Side-chain swaps in a minibinder against a GSKIP domain-containing protein

The target was a GSKIP domain-containing protein from Digenea.

Target sequence: MDAPIVSDGLSELNRSPEDDDNKLCSVEAEAAIKEVAFGVKHIVRASDSLPYTDSLAYLNVTTLEDKKMCIEISARGFCPVGEEYDKVTDNAQESEYYETIYALLSARSTLFRDQFSRRLCDRLEALKDPDPSG

Starting binder sequence: SPAERERFLEILEVLLEEANADISDEEFREAVDDVIEDIDELIEESESSEERRRLRDAKEELTALKGLDAETQREIIRKALN

Modelled complex:
Amino acid sequence: MDAPIVSDGLSELNRSPEDDDNKLCSVEAEAAIKEVAFGVKHIVRASDSLPYTDSLAYLNVTTLEDKKMCIEISARGFCPVGEEYDKVTDNAQESEYYETIYALLSARSTLFRDQFSRRLCDRLEALKDPDPSG
Amino acid sequence: SPAERERFLEILEVLLEEANADISDEEFREAVDDVIEDIDELIEESESSEERRRLRDAKEELTALKGLDAETQREIIRKALN
């Protein structure tokens, strides 16, 4: 018996996915993946070679236009730091910072804006005639 | 309620008019905020959990919209309401 629970760091103290109250960058990354999946071809956590921590996280996105980007999430917000998966360019500081993943994708993807409008339309139309015909 | 729904429909018509109007970005952002506030009132007054969920979904979309520049907000709203 290897002793009392000196795990190899297996218990990183990750509570359940912190899907509620944690405002950590990795938690924000998970939320972003769920929130904008409707408007992109692909969005996932970036490679294990990039940070995915409380203070810094990275995502890979393929837009509906087939444009790829790597997005950094930090206390400064969301920043498109590269045009390839897993790649941070040396001049990322010249990129704009966005307050939300919605703002970033709306600025960088016309088709994301179209999907945004469609989902807004669907949600508002549901309020006009709430379920009389299905 | 039917009265609340008619009021909401009127608010949506005003929002579309303001998305097309030649008003300042600040005035337009206030119009979006007014719609969100009206949705909050509808949520508080609603007797249906399903209707409240739909209202919250709509509120979430409009809230996400607020982080965008005003021209993009107007574009999105014009497409959604036309």
């Amino acid at each position: 018996m290897d002793a009392p629970i000196v795990s190899d760091g297996l218990s990183e103290l990750n509570r359940s996915p912190e899907d509620d109250d944690n405002k950590l960058c990795s938690v924000e990354a998970e939320a972003a993946i769920k929130e904008v999946a409707f408007g992109v071809k692909h969005i996932v956590r970036a490679s294990d070679s990039l940070p995915y921590t409380d203070s810094l996280a990275y995502l890979n996105v393929t837009t509906l236009e087939d444009k790829k980007m790597c997005i950094e999430i930090s206390a400064r917000g969301f920043c498109p730091v590269g045009e390839e998966y897993d790649k941070v360019t040396d001049n990322a500081q010249e990129s704009e910072y966005y307050e939300t993943i919605y703002a970033l994708l709306s600025a960088r993807s016309t088709l994301f804006r179209d999907q945004f409008s469609r989902r807004l339309c669907d949600r508002l139309e549901a309020l006009k005639d709430p379920d009389p015909s299905g | 309620s039917p009265a609340e729904r008619e009021r909401f429909l009127e608010i949506l018509e005003v929002l579309l008019e303001e998305a097309n109007a030649d008003i300042s970005d600040e005035e337009f952002r206030e119009a979006v905020d007014d719609v969100i506030e009206d949705i909050d009132e509808l949520i508080e007054e609603s007797e249906s959990s399903e209707e409240r969920r739909r209202l919250r979904d709509a509120k979430e979309e409009l809230t996400a919209l607020k982080g965008l520049d005003a021209e993009t907000q107007r574009e999105i709203i014009r497409k959604a309401l036309n």

Every structure and effect described here was computed, and none has been confirmed by experiment.

The binder mutant p.Arg5Tyr/p.Ala64Met was predicted to impair binding severely. Tyr5 traded the arginine's contact with target Pro130 for Leu127, Lys128 and a hydrogen bond to the Asp129 backbone. Met64 kept target Tyr102 but lost Phe116, perhaps being too long for the alanine's place. The starting design remained the parent sequence.

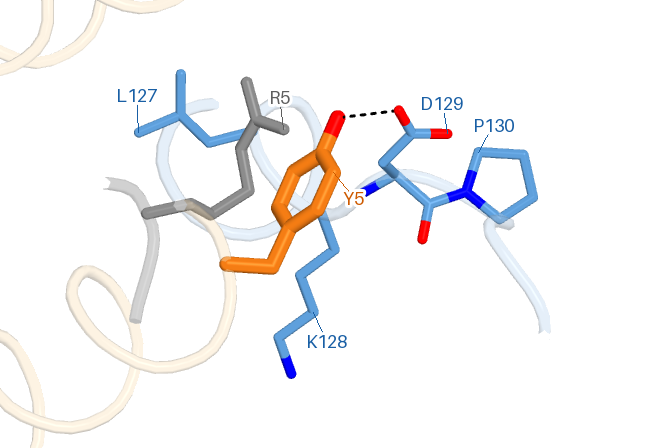
The p.Arg5Tyr swap near target Leu127, Lys128, Asp129 and Pro130, with the old side chain gray, the new one orange and the target's residues blue. In every panel, a dashed line is a polar contact in that particular model; the text counts only contacts that most of the models share.

A large predicted impairment also followed p.Arg5Trp/p.Glu61Leu/p.Glu75Lys. Trp5 lay along target residues 128 to 130, Leu61 gave up salt bridges to target Arg119 and Arg123, and Lys75 lost the bridge to target Arg113, whose charge it now shared. The binder shifted, pulling its Leu9, Leu12 and Leu55 off the target.

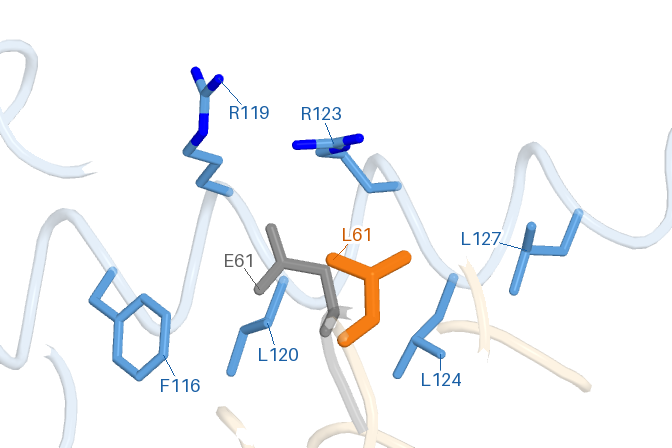
The p.Glu61Leu swap with target Phe116, Arg119, Leu120, Arg123, Leu124 and Leu127.

The mutant p.Arg5Leu/p.Leu12Lys/p.Gly67Pro was predicted to improve binding and became the parent sequence. In the first helix, Leu5 rested against target Lys128, while Lys12 let go of Leu124, which binder Leu81 now touched. In the loop, Pro67 met target Glu99 and Thr100, where glycine had only grazed Ala103. Proline may have stiffened the loop, but no swap was tested alone.

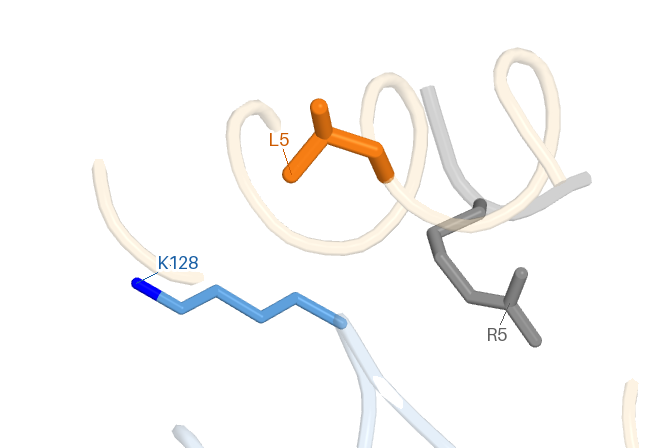
The p.Arg5Leu swap beside target Lys128, with the old binder superimposed on the new pose.

Predicted binding was essentially unchanged by p.Ile11Met/p.Ala64Val, so the parent sequence stayed. Met11 lost only a marginal contact with target Leu124. Val64, in the third helix, held both target Tyr102 and Phe116, suggesting room for a compact branched side chain.

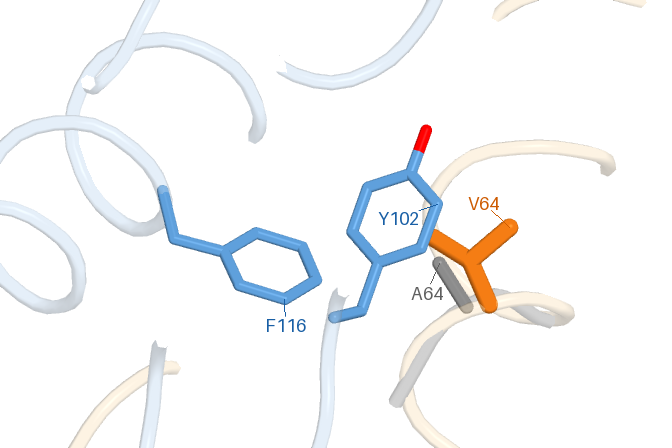
The p.Ala64Val swap with target Tyr102 and Phe116.

The mutant p.Glu4Val/p.Glu61Met likewise made little difference to predicted binding and was not kept. Position 4 remained peripheral. Met61 could form no salt bridges but still lay against target Phe116, Arg119 and Arg123. A new bridge from binder Lys12 to target Glu125 may have offset the loss.

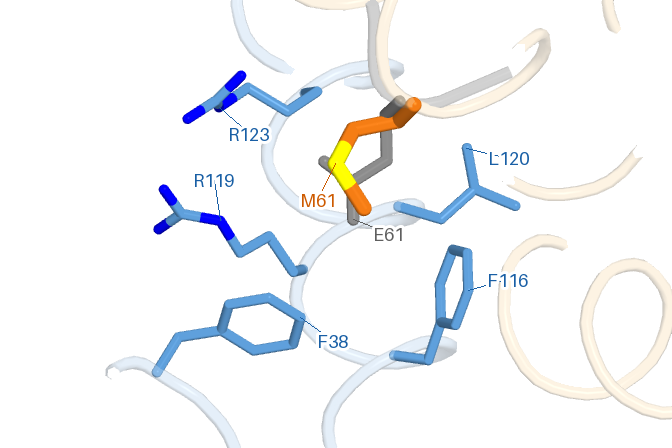
The p.Glu61Met swap among target Phe38, Phe116, Arg119, Leu120 and Arg123.

With p.Ala64Tyr/p.Leu65Ile, binding was predicted to be impaired. Both new residues kept their predecessors' partners, target Tyr102 and Phe116 for Tyr64 and Phe116 for Ile65. However, binder Leu68 lost target Tyr102, possibly displaced by the bulky new ring.

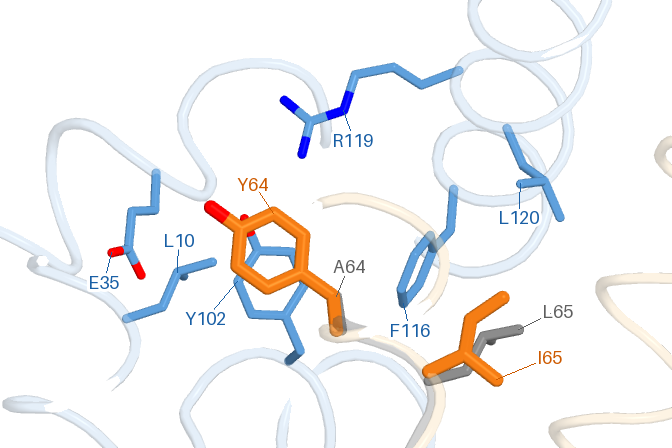
The p.Ala64Tyr/p.Leu65Ile swaps near target Tyr102, Phe116, Arg119 and Leu120.

The mutant p.Glu4Ser/p.Ala64Gly was predicted to impair binding. Ser4 merely brushed the target, and Gly64 retained only faint contact with target Tyr102 and Phe116. Removing the methyl group probably left a gap beside these rings, and glycine also tends to destabilize helices.

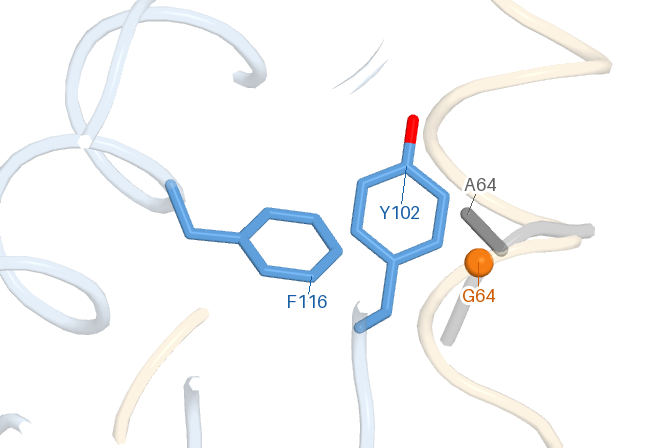
The p.Ala64Gly swap with target Tyr102 and Phe116.

For p.Ala58Leu/p.Ala64Gly, the predicted impairment was large. Leu58 reached target Arg123 and Leu124 as well as the alanine's partner, Leu127, while Gly64 again withdrew from the aromatic pair. Since this mutant fared worse than the previous one, the leucine may have crowded the interface despite its added contacts.

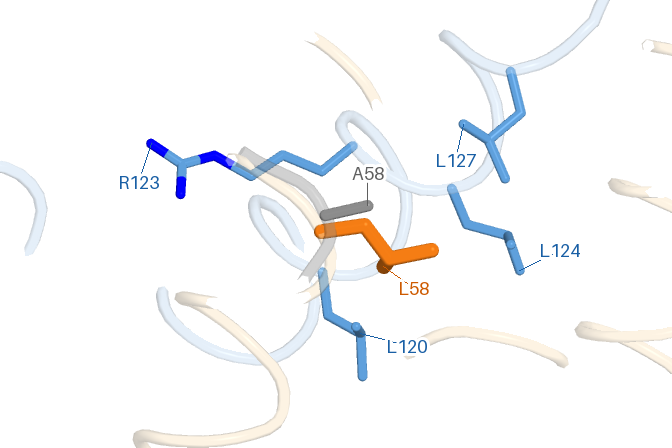
The p.Ala58Leu swap with target Leu120, Arg123, Leu124 and Leu127.

Binding was predicted to improve with p.Leu68Met/p.Thr72Ile, which became the new parent sequence. Met68, in the loop, kept target Tyr102 and Ser106 and exchanged Ala103 for Phe116. Ile72, in the fourth helix, settled against target Ser106 and Arg113, which threonine had scarcely reached. Flexible methionine suits aromatic neighbors, and isoleucine offers more nonpolar surface, so either could have contributed.

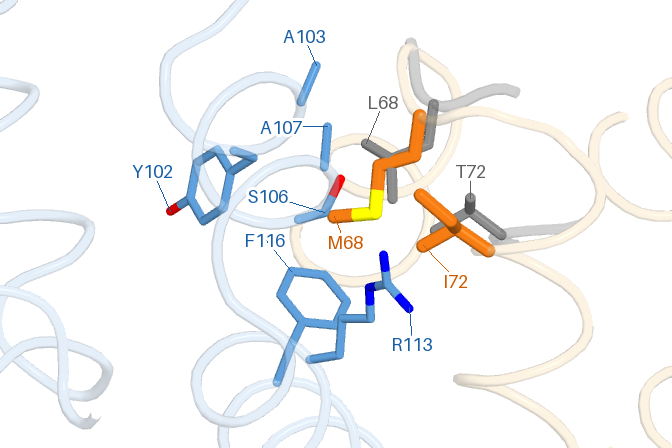
The p.Leu68Met/p.Thr72Ile swaps near target Tyr102, Ala103, Ser106, Arg113 and Phe116.

The mutant p.Lys12Asn/p.Met68Phe was predicted to impair binding. Asn12 only skimmed target Leu124, while Phe68 kept all the methionine's partners and added target Ala103. The contacts did not explain the decline, although a rigid ring may have fitted less comfortably.

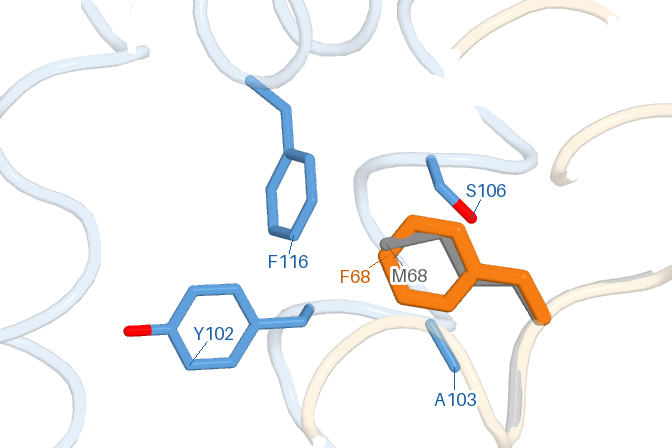
The p.Met68Phe swap with target Tyr102, Ala103, Ser106 and Phe116.

Predicted binding was sharply impaired by p.Met68Tyr/p.Glu75Asp. The shorter Asp75 still bridged to target Arg113, but Tyr68 lost target Ser106. Binder Pro67 also left target Glu99, and binder Phe8 left Leu127. This again suggested a poor fit for rings at position 68.

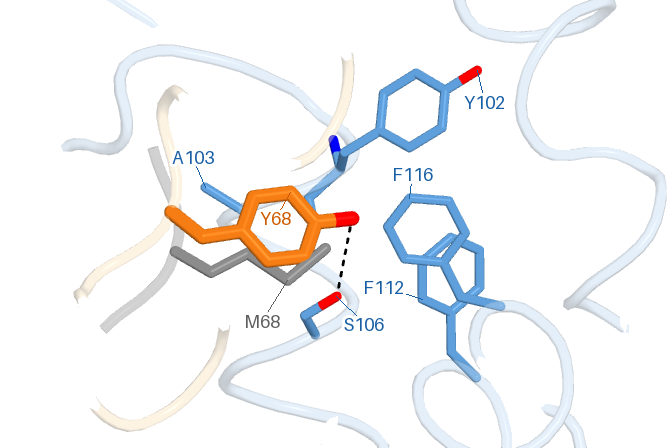
The p.Met68Tyr swap among target Tyr102, Ala103, Ser106, Phe112 and Phe116.

The mutant p.Pro67Ile/p.Ala80Pro was predicted to impair binding greatly. Ile67 preserved the contacts with target Glu99 and Thr100. Pro80, however, lost target Leu120 and hardly reached Ser117 and Cys121. Lacking a backbone amide hydrogen, proline may have distorted the fourth helix where alanine had sat closely.

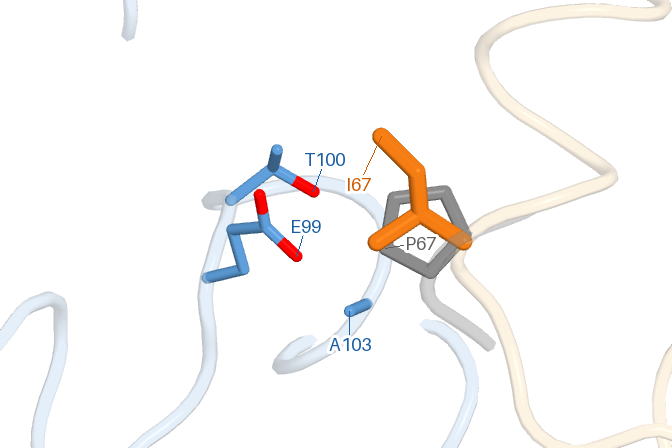
The p.Pro67Ile swap with target Glu99, Thr100 and Ala103.

Impaired binding was predicted for p.Leu55Glu/p.Leu62Tyr. Glu55 largely abandoned target Leu127, while Tyr62 added target Leu124 to its contact with Leu120. Both swaps brought polar groups toward a strip of leucines, plausibly a poor exchange for nonpolar packing.

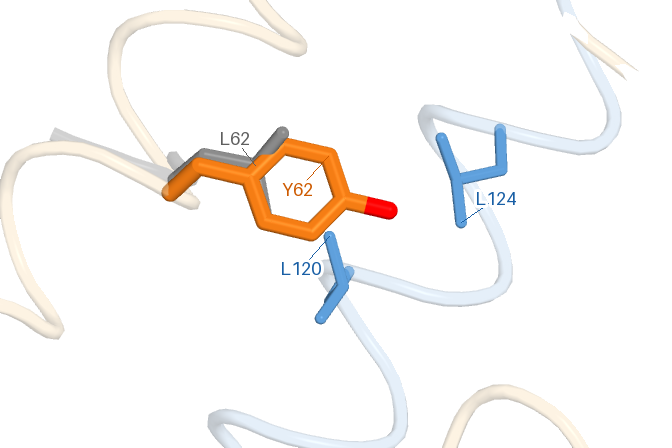
The p.Leu62Tyr swap with target Leu120 and Leu124.

The conservative pair p.Glu60Asp/p.Ile77Leu left predicted binding about level and was not adopted. Before and after, position 60 only grazed target Arg123 and position 77 only grazed Leu120, so little seemed to be at stake.

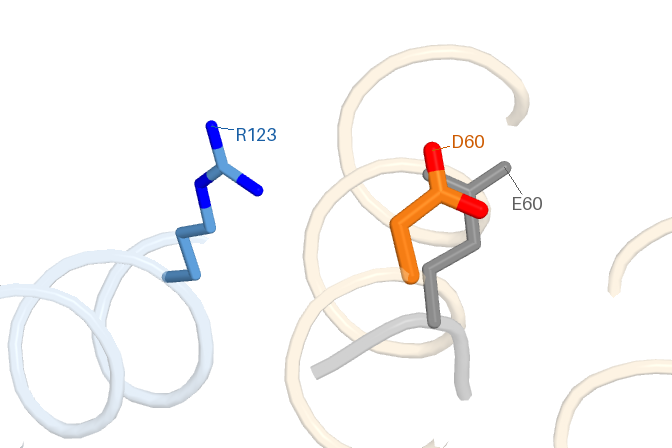
The p.Glu60Asp swap beside target Arg123.

The mutant p.Asp57Glu/p.Glu61Met/p.Ala80Val was predicted to impair binding. Glu57 gained a salt bridge to target Arg123 but lost the aspartate's backbone hydrogen bond to it. Met61 kept its neighbors without its salt bridges, and Val80 kept the alanine's partners. Because Met61 had been tolerated earlier, the lost hydrogen bond or the larger valine seemed likelier causes.

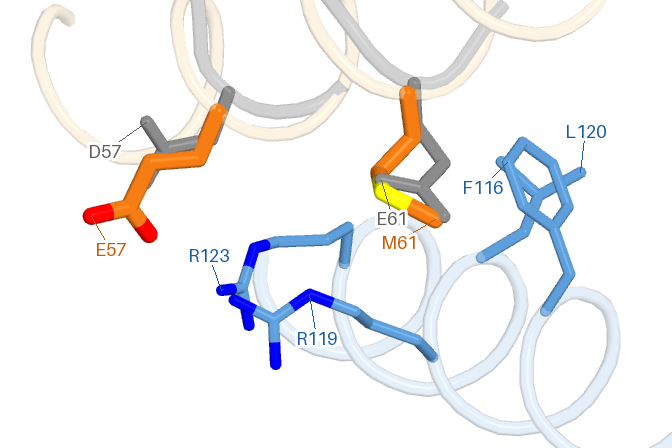
The p.Asp57Glu/p.Glu61Met swaps with target Phe116, Arg119, Leu120 and Arg123.

No clear change in predicted binding came from p.Lys12Glu/p.Glu61Ala, and the parent sequence stood. Ala61 surrendered its salt bridges and most of its packing. Glu12 touched target Leu124 and bridged to Lys128, though near the like-charged Glu125. Either Glu61 mattered less than its contacts implied, or Glu12 compensated.

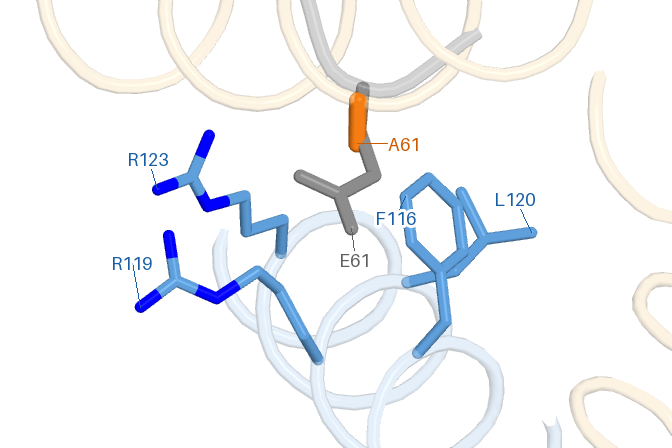
The p.Glu61Ala swap with target Phe116, Arg119, Leu120 and Arg123.

The mutant p.Phe8Leu/p.Glu60Pro/p.Lys79Glu was predicted to impair binding. Leu8 kept target Leu127 but lost Leu124. Pro60 may have disturbed the third helix, as nearby binder Asp57 released target Arg123. Glu79 replaced a salt bridge to target Asp114 with like charges in close proximity. Any of these could have been costly.

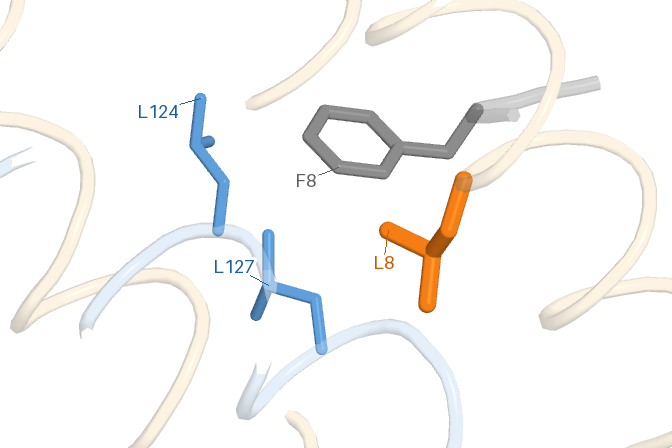
The p.Phe8Leu swap with target Leu124 and Leu127.

The best design was therefore p.Arg5Leu/p.Leu12Lys/p.Gly67Pro/p.Leu68Met/p.Thr72Ile. It had a confidently modelled interface and was predicted to bind far better than the starting design.

Final binder sequence: SPAELERFLEIKEVLLEEANADISDEEFREAVDDVIEDIDELIEESESSEERRRLRDAKEELTALKPMDAEIQREIIRKALN

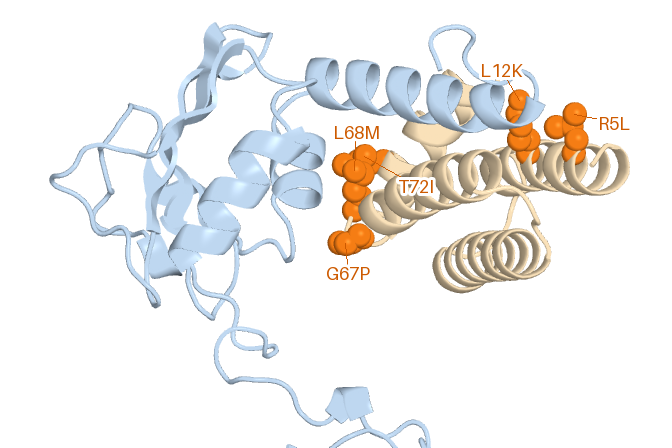
The final complex, with the target pale blue, the binder pale orange and the side chains that differ from the start as orange spheres.

Although swaps were always tested in groups, the predictions favored nonpolar cover for the target's Tyr102, Phe116, Leu120, Leu124 and Leu127. On the binder, this meant Phe8, leucines at 55, 62, 65 and 81, Ile76, alanines at 58 and 80, and alanine or valine at 64. The preferred combinations also placed Leu5 against target Lys128, Pro67 against Glu99 and Thr100, Met68 beside the aromatic pair, and Ile72 against Ser106 and Arg113.

Around this core, the favored designs paired binder Asp57 with target Arg123, Glu75 with Arg113, and Lys79 with Asp114. Binder Glu61 appeared replaceable in some combinations, and positions 4, 11 and 12 looked tolerant. The predictions disfavored mutants carrying aromatic rings at 5, 62, 64 or 68, glycine or methionine at 64, larger residues at 58 or 80, a charge at 55, helical prolines at 60 or 80, or reversed charges at 75 or 79.